Mutating a minibinder against a ferritin-like protein

The target is a ferritin-like domain-containing protein from Actinomycetota, and the sequence used may be just one domain of it.

Target sequence: MASRRHLYDIFNQFLRLARTAKLQYEQHLTDIDHEPAQSILANIINEENQHIQWLVTGIEDAGGIPAADHYDTVNPEVFEHMMRANYDLESQIVSEYELHLEEIWDPQLRALAEVILKQARSHKEEFRGLLEDFGTDELMDETG

Starting binder, 66 residues: VVSFSDSDDDDDESSNSAISLLMLMLLQILLNLDDSSKGKDGKQDKITNKLASMLMDLFFKFRRQA

Co-folded model of the target and the binder:
Amino acid sequence: MASRRHLYDIFNQFLRLARTAKLQYEQHLTDIDHEPAQSILANIINEENQHIQWLVTGIEDAGGIPAADHYDTVNPEVFEHMMRANYDLESQIVSEYELHLEEIWDPQLRALAEVILKQARSHKEEFRGLLEDFGTDELMDETG
Amino acid sequence: VVSFSDSDDDDDESSNSAISLLMLMLLQILLNLDDSSKGKDGKQDKITNKLASMLMDLFFKFRRQA
Repeated sequence: MASRRHLYDIFNQFLRLARTAKLQYEQHLTDIDHEPAQSILANIINEENQHIQWLVTGIEDAGGIPAADHYDTVNPEVFEHMMRANYDLESQIVSEYELHLEEIWDPQLRALAEVILKQARSHKEEFRGLLEDFGTDELMDETG
Repeated sequence: VVSFSDSDDDDDESSNSAISLLMLMLLQILLNLDDSSKGKDGKQDKITNKLASMLMDLFFKFRRQA
């Protein structure tokens, strides 16, 4: 049974992940020259800012103190490795939300988690698509 | 022990909670109808993501009506 303090800890984990994602994607955005990936990253960063804002407010409303820190970012030098790191981070975010969803008994906090989970799944698909495009560009990607 | 001033706005808090709950119910309906693994249309998924964001923003706005 999740205590109220345990819920604050869960949501602060979510908040740290959102802060980590924002920082990681911002670093990658400044380091790449690939225009389609830049557009995708800019949109995802905007959504991470929304997640941070909602998580901070939701934690405060529940009586908790929002975490201000974040986890380590992963900033490789190669574009494909950047997108793989981003896919892995979104996969971790999805897994954390799915792991804790049944513990979130507060309906307001649960709805918040479900919205972010939906959007994290979409982010994961965006990064997967970028990986597939660059993984095959030397293979003369051809329908056949 | 210093107690904060107690404002007797219980009915207003109940009304704000009801509006916020309606926004959450609309969010839950949207999320249940649009299983993210259901469609291949990235355009439709982006539309429901934007609607979900708008409803979440409205929820936080109305929960502060007091």

The site is a helical surface where the target's Trp54, Leu112 and Val115 lie among polar residues, including Asp61, Gln108, Lys118, Gln119 and Glu126. The binder meets it with two helices. All structures and binding outcomes here are a model's in silico predictions, not measurements. Mutations are always in the binder, and each mutant is compared with the parent sequence, meaning the best design up to that point.

1. M23L leaves predicted binding about the same. Position 23, in the first helix, makes no lasting contact with the target as either methionine or leucine. The binder's Arg63 gains a hydrogen bond to target Gln108, with no evident benefit. The parent sequence is unchanged.

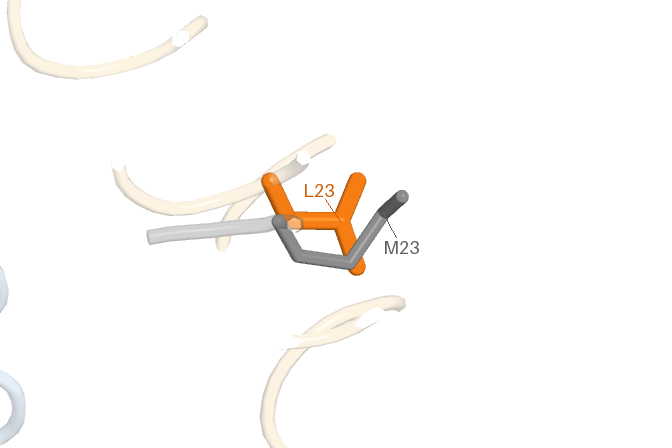
M23L, with the old side chain in gray and the new in orange; target residues, blue in the close-ups, are too distant to appear here. Throughout, dashed lines are the polar contacts of just the one model drawn; the text counts only contacts that most of the models share.

2. E13A ranks level with the parent sequence. Neither glutamate nor alanine at this first-helix position holds a contact with the target, which probably explains why the charge is dispensable. Glu13 stays.

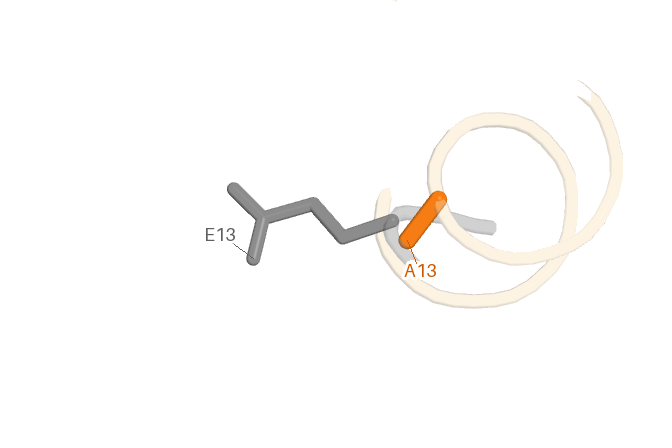
E13A, with no target residue near enough to draw.

3. L24H with M56N is predicted to diminish binding sharply, and the mutant has no reliable docked position. In the parent sequence, Leu24 rests against target Gln108, while Met56, in the second helix, lies across target Trp54, Leu112 and Val115. A short, polar asparagine would cover that hydrophobic patch poorly, though the histidine may share the blame. Both mutations are dropped.

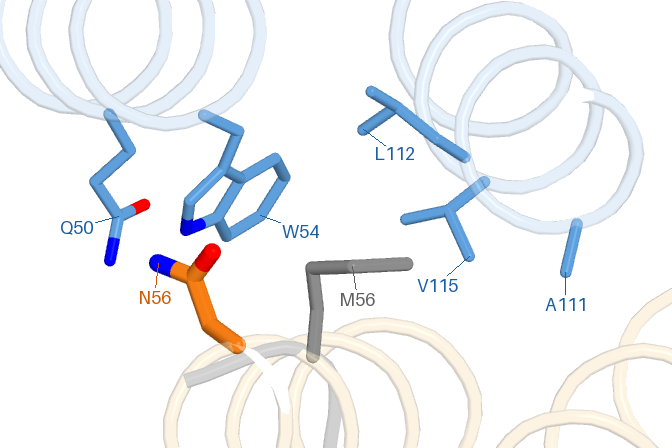
M56N, overlaid on the parent's pose, near target Trp54, Leu112 and Val115.

4. D57N has no appreciable effect on predicted binding. Like aspartate, asparagine in this second-helix position packs against target Trp54 and hydrogen bonds to it, so the contact seems not to need a charge. The binder's Arg63 again picks up a hydrogen bond to target Gln108. Asp57 is retained.

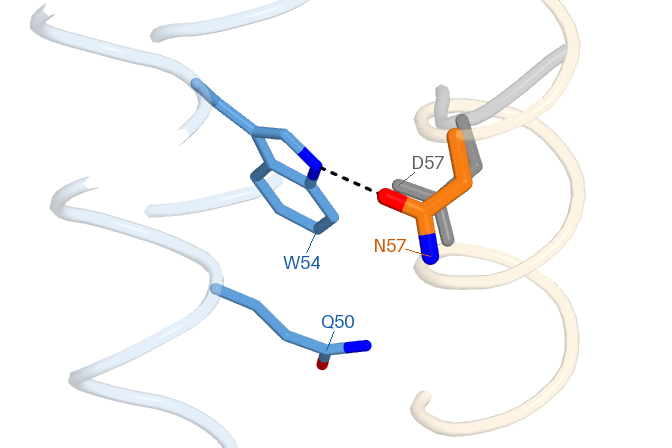
D57N beside target Gln50 and Trp54.

5. K46R is predicted to boost binding. Both lysine and arginine, in the second helix, form a salt bridge with target Glu126, and the binder's Leu27 actually loses its packing against target Val115. Arginine's broad guanidinium group may pair better with the carboxylate, but the contacts alone do not account for the gain. This mutant becomes the parent sequence.

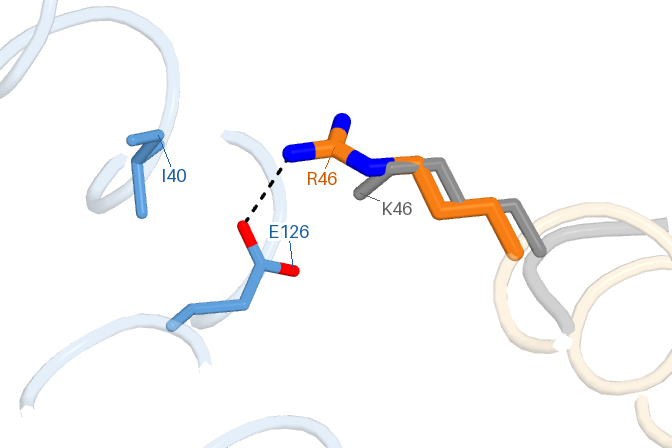
K46R with target Ile40 and Glu126.

6. D57N, now alongside Arg46, again ranks about the same. In this parent sequence Asp57 hydrogen bonds to target Gln50 as well as Trp54. Asparagine gives up the Gln50 bond but keeps both the bond and the packing with Trp54, suggesting that the tryptophan is the more important partner. The mutation is not kept.

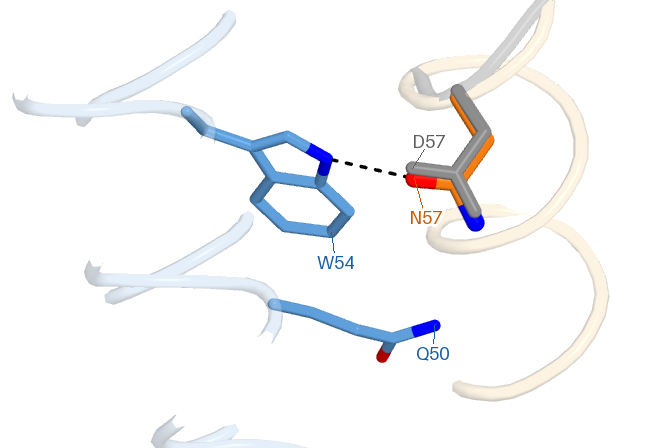
D57N in the Arg46 background, next to target Gln50 and Trp54.

7. With D34E and F60I, predicted binding is much weaker. Glu34, in the first helix, preserves the aspartate's packing and salt bridge with target Lys118. In the second helix, Phe60 spans target Trp54, Thr57 and Leu112, whereas isoleucine reaches only Trp54. The binder's Ala52 also loses its packing on target Val115. Removal of the broad aromatic ring is the likelier cause, although the pair is not separated. Neither is adopted.

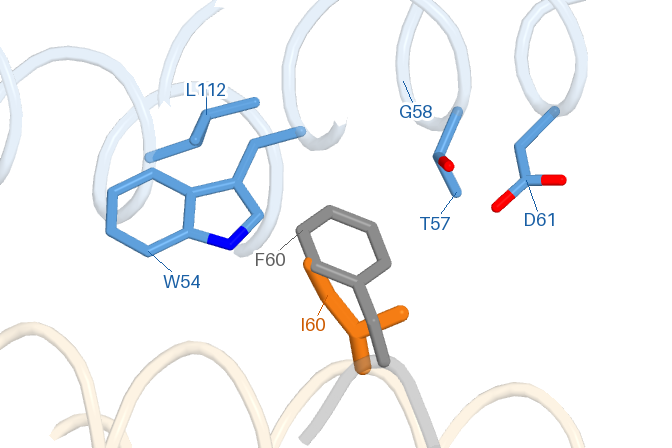
F60I facing target Trp54, Thr57 and Leu112.

8. D10S with L27I is expected to enhance affinity. Position 10 has no persistent target contact before or after. Further along the first helix, Leu27 only grazes target Val115, and isoleucine brushes both Ala111 and Val115. The binder's Arg63 adds packing against target Asp61. These small shifts do not clearly explain the improvement or assign it to either mutation. Both enter the parent sequence.

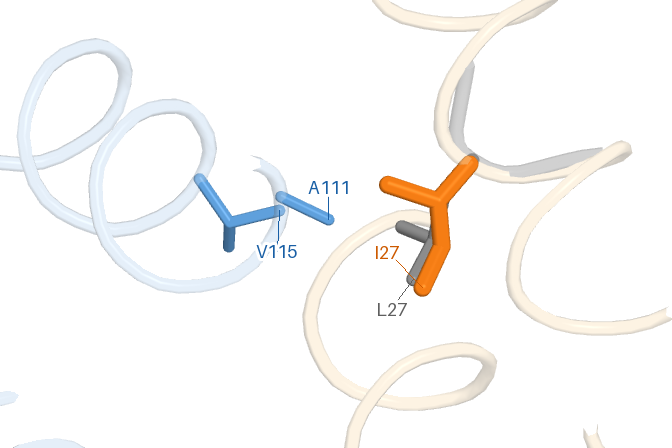
L27I near target Ala111 and Val115.

9. R63K with R64K makes little difference to predicted binding. At the end of the second helix, Lys63 keeps the arginine's packing and salt bridge with target Asp61 and adds a hydrogen bond to Gln108. Lys64 loses the faint contact that Arg64 makes with target Thr57. Either positive side chain appears to serve Asp61. The parent sequence keeps its arginines.

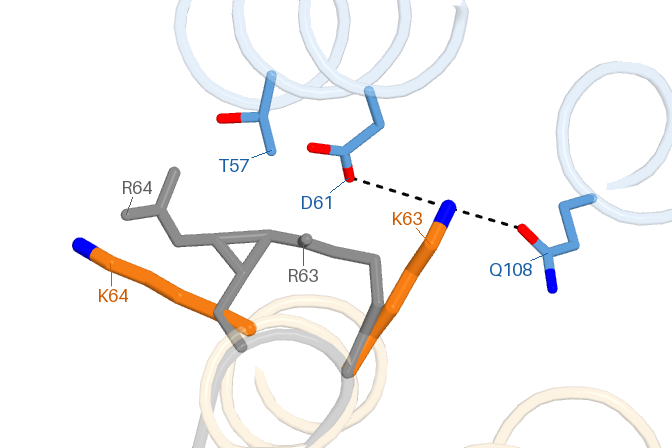
R63K and R64K with target Thr57, Asp61 and Gln108.

10. N49G with F59Y ranks far lower. Asn49, in the second helix, hydrogen bonds to target Lys118 and Ser122, and also engages Gln119 through packing and a backbone hydrogen bond. Glycine merely skims Lys118 and Gln119. Tyr59 retains the phenylalanine's packing on target Gln108 and adds a hydrogen bond to it.

Nearby, the binder's Arg46, Thr48 and Ser53 lose polar links to target Glu126, Lys118 and Gln50, respectively. New packing by its Asp45 on target Lys118 and Met56 on target Ala111 does not compensate. Glycine, which has no side chain and tends to loosen helices, is the main suspect but is not tested alone. The mutant is discarded.

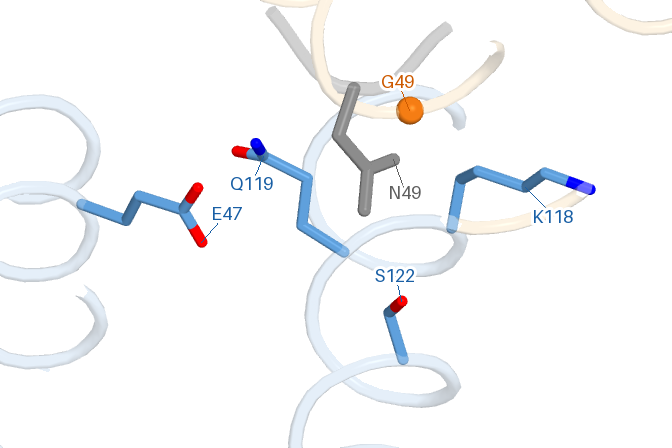
N49G opposite target Lys118, Gln119 and Ser122.

11. S53H with M56Y is expected to reduce affinity greatly. Ser53, in the second helix, hydrogen bonds to target Gln50 and Gln119 and sits against Trp54. Histidine trades those bonds for one to target His51 and packs on Trp54, Val115 and Gln119. Tyr56 touches the same hydrophobic patch as methionine. However, the binder's Thr48 and Asn49 lose their hydrogen bonds to target Lys118, and Asn49 loses its backbone bond to Gln119. The added bulk may push the helix out of place. Neither mutation is carried forward.

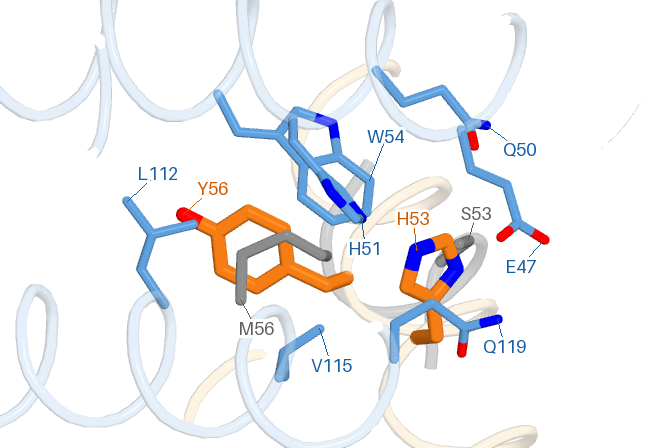
S53H and M56Y among target Gln50, His51, Trp54, Leu112, Val115 and Gln119.

12. Predicted binding is far weaker for D57A with F59W. Alanine loses the hydrogen bond and packing with target Trp54 that both aspartate and asparagine provide. Trp59 extends the phenylalanine's contact with target Gln108 to Ala111. The binder's Leu24 gains packing on target Pro107, while its Arg63 stops packing on target Asp61. The lost Trp54 contact is a plausible cause, but the bulkier ring at 59 could also contribute. The parent sequence stands.

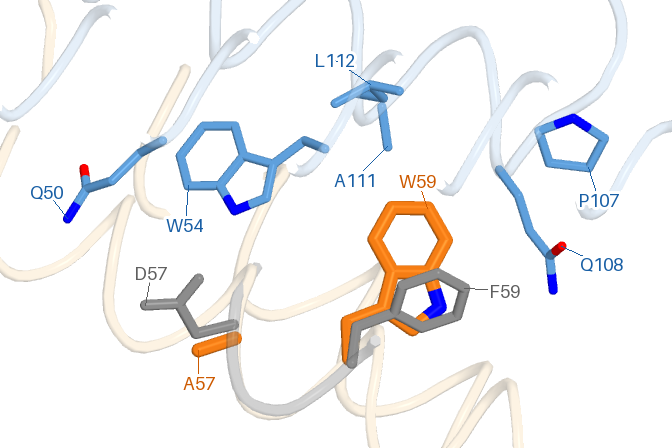
D57A and F59W with target Trp54, Gln108 and Ala111.

13. D34N is predicted to diminish binding. Asparagine still packs against target Lys118 but cannot form the aspartate's salt bridge. Because the two side chains are nearly the same shape, the missing charge is the likely reason, in contrast to the same swap at position 57. Asp34 remains.

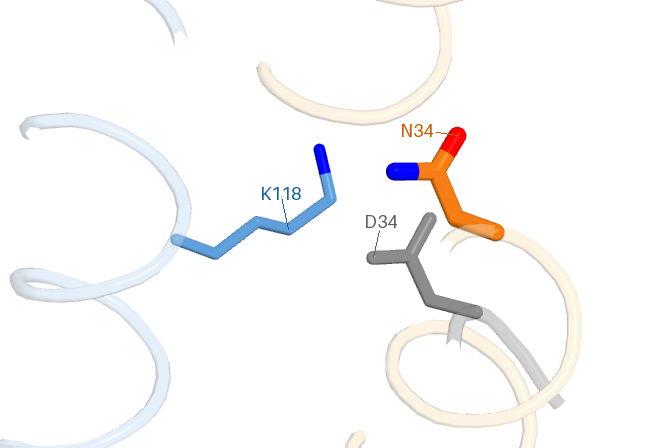
D34N beside target Lys118.

14. L31A ranks much lower than the parent sequence. Leu31, in the first helix, packs against target Glu114, Val115 and Lys118, and alanine no longer reaches the lysine. The binder's Asp34 also loses its packing and salt bridge with Lys118, and its Met56 loses contact with Val115. In exchange, binder Gln28 packs on target Ala111 and binder Asn32 hydrogen bonds to target Glu114. Leucine's bulk seems to hold the neighboring contacts in position, and Leu31 is kept.

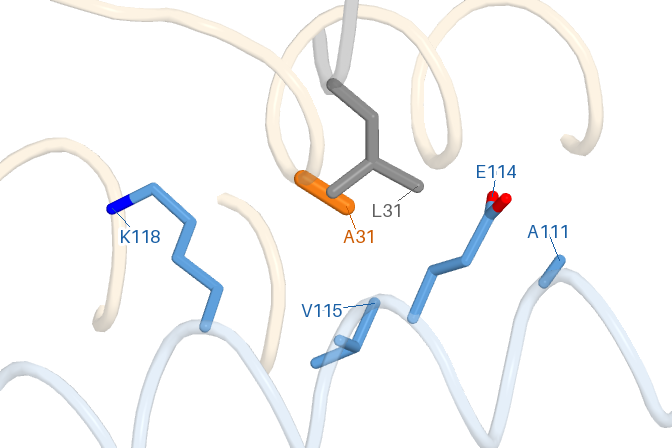
L31A facing target Glu114, Val115 and Lys118.

15. D45S with M56R is expected to reduce affinity severely, and no dependable binding pose emerges. Asp45, in the second helix, only lightly contacts target Lys118 and Ser122 in this parent sequence, whereas Met56 covers Trp54, Leu112 and Val115. Burying a charged arginine there would probably be costly, though the serine's share is unknown. Both mutations are set aside.

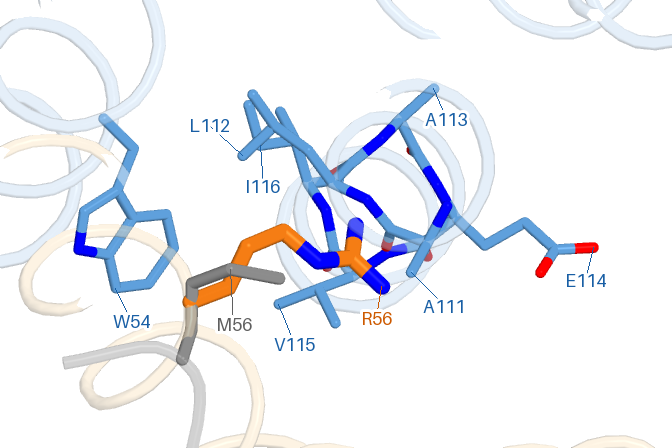
M56R, overlaid on the parent's pose, near target Trp54, Leu112 and Val115.

16. With A52L and R63K, predicted binding is stronger. Ala52, in the second helix, scarcely reaches target Val115 and Gln119, while leucine packs against Val115 and Lys118. Lys63 keeps the packing and salt bridge with target Asp61 and adds packing and a hydrogen bond with Gln108. The binder's Arg64 gains salt bridges to target Glu60 and Asp61, and its Thr48 loses a hydrogen bond to Lys118.

Leucine plausibly fills an underused space. R63K was neutral in mutant 9, but Arg64 was also replaced there, so neither mutation can take sole credit. Both join the parent sequence.

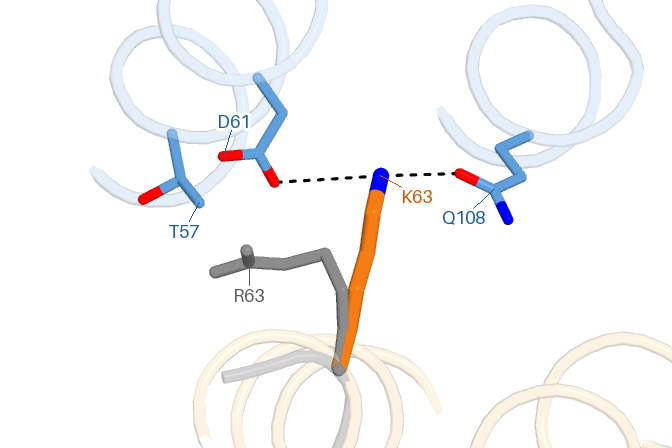
R63K with target Thr57, Asp61 and Gln108.

Mutant 16 is the best design overall, carrying D10S, L27I, K46R, A52L and R63K. It ranks far higher than the starting binder, and its interface is predicted with confidence.

Final sequence: VVSFSDSDDSDDESSNSAISLLMLMLIQILLNLDDSSKGKDGKQDRITNKLLSMLMDLFFKFKRQA

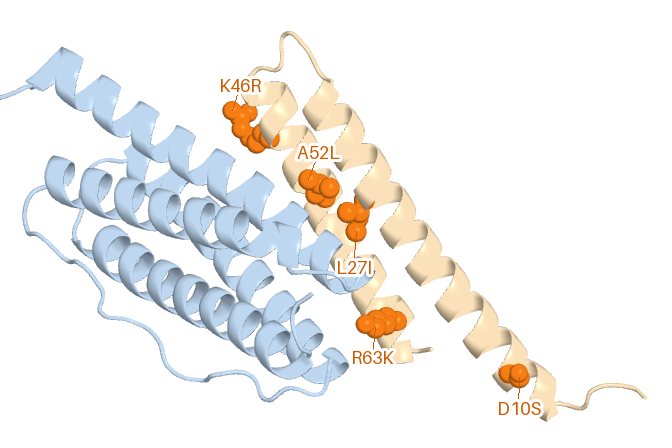
The final complex, with the target in pale blue, the binder in pale orange and the side chains that differ from the start as orange spheres.

The predictions favor hydrophobic coverage of target Trp54, Leu112 and Val115, supplied by the binder's flexible Met56 and aromatic Phe60. Binder Leu31 and Leu52 flank target Lys118, and Leu24 and Phe59 rest against target Gln108.

Around this core, they favor compact polar side chains on the binder: Asn49 for target Lys118, Gln119 and Ser122, Ser53 for Gln50 and Gln119, and aspartate or asparagine at 57 for Trp54. Charges should complement the target, with binder Asp34 and Asp45 near Lys118 and binder Lys63 and Arg64 near the acidic Glu60 and Asp61. Arginine is preferred to lysine at 46, although its salt bridge, like that of Asp34, is absent from the final model.

The predictions argue most directly against shrinking binder Leu31 or neutralizing Asp34. With less certainty, because the evidence comes from paired mutations, they also disfavor polar or charged residues at 56, added bulk at 53 and 56, loss of the ring at 60, and stripping the side chains from 49 or 57.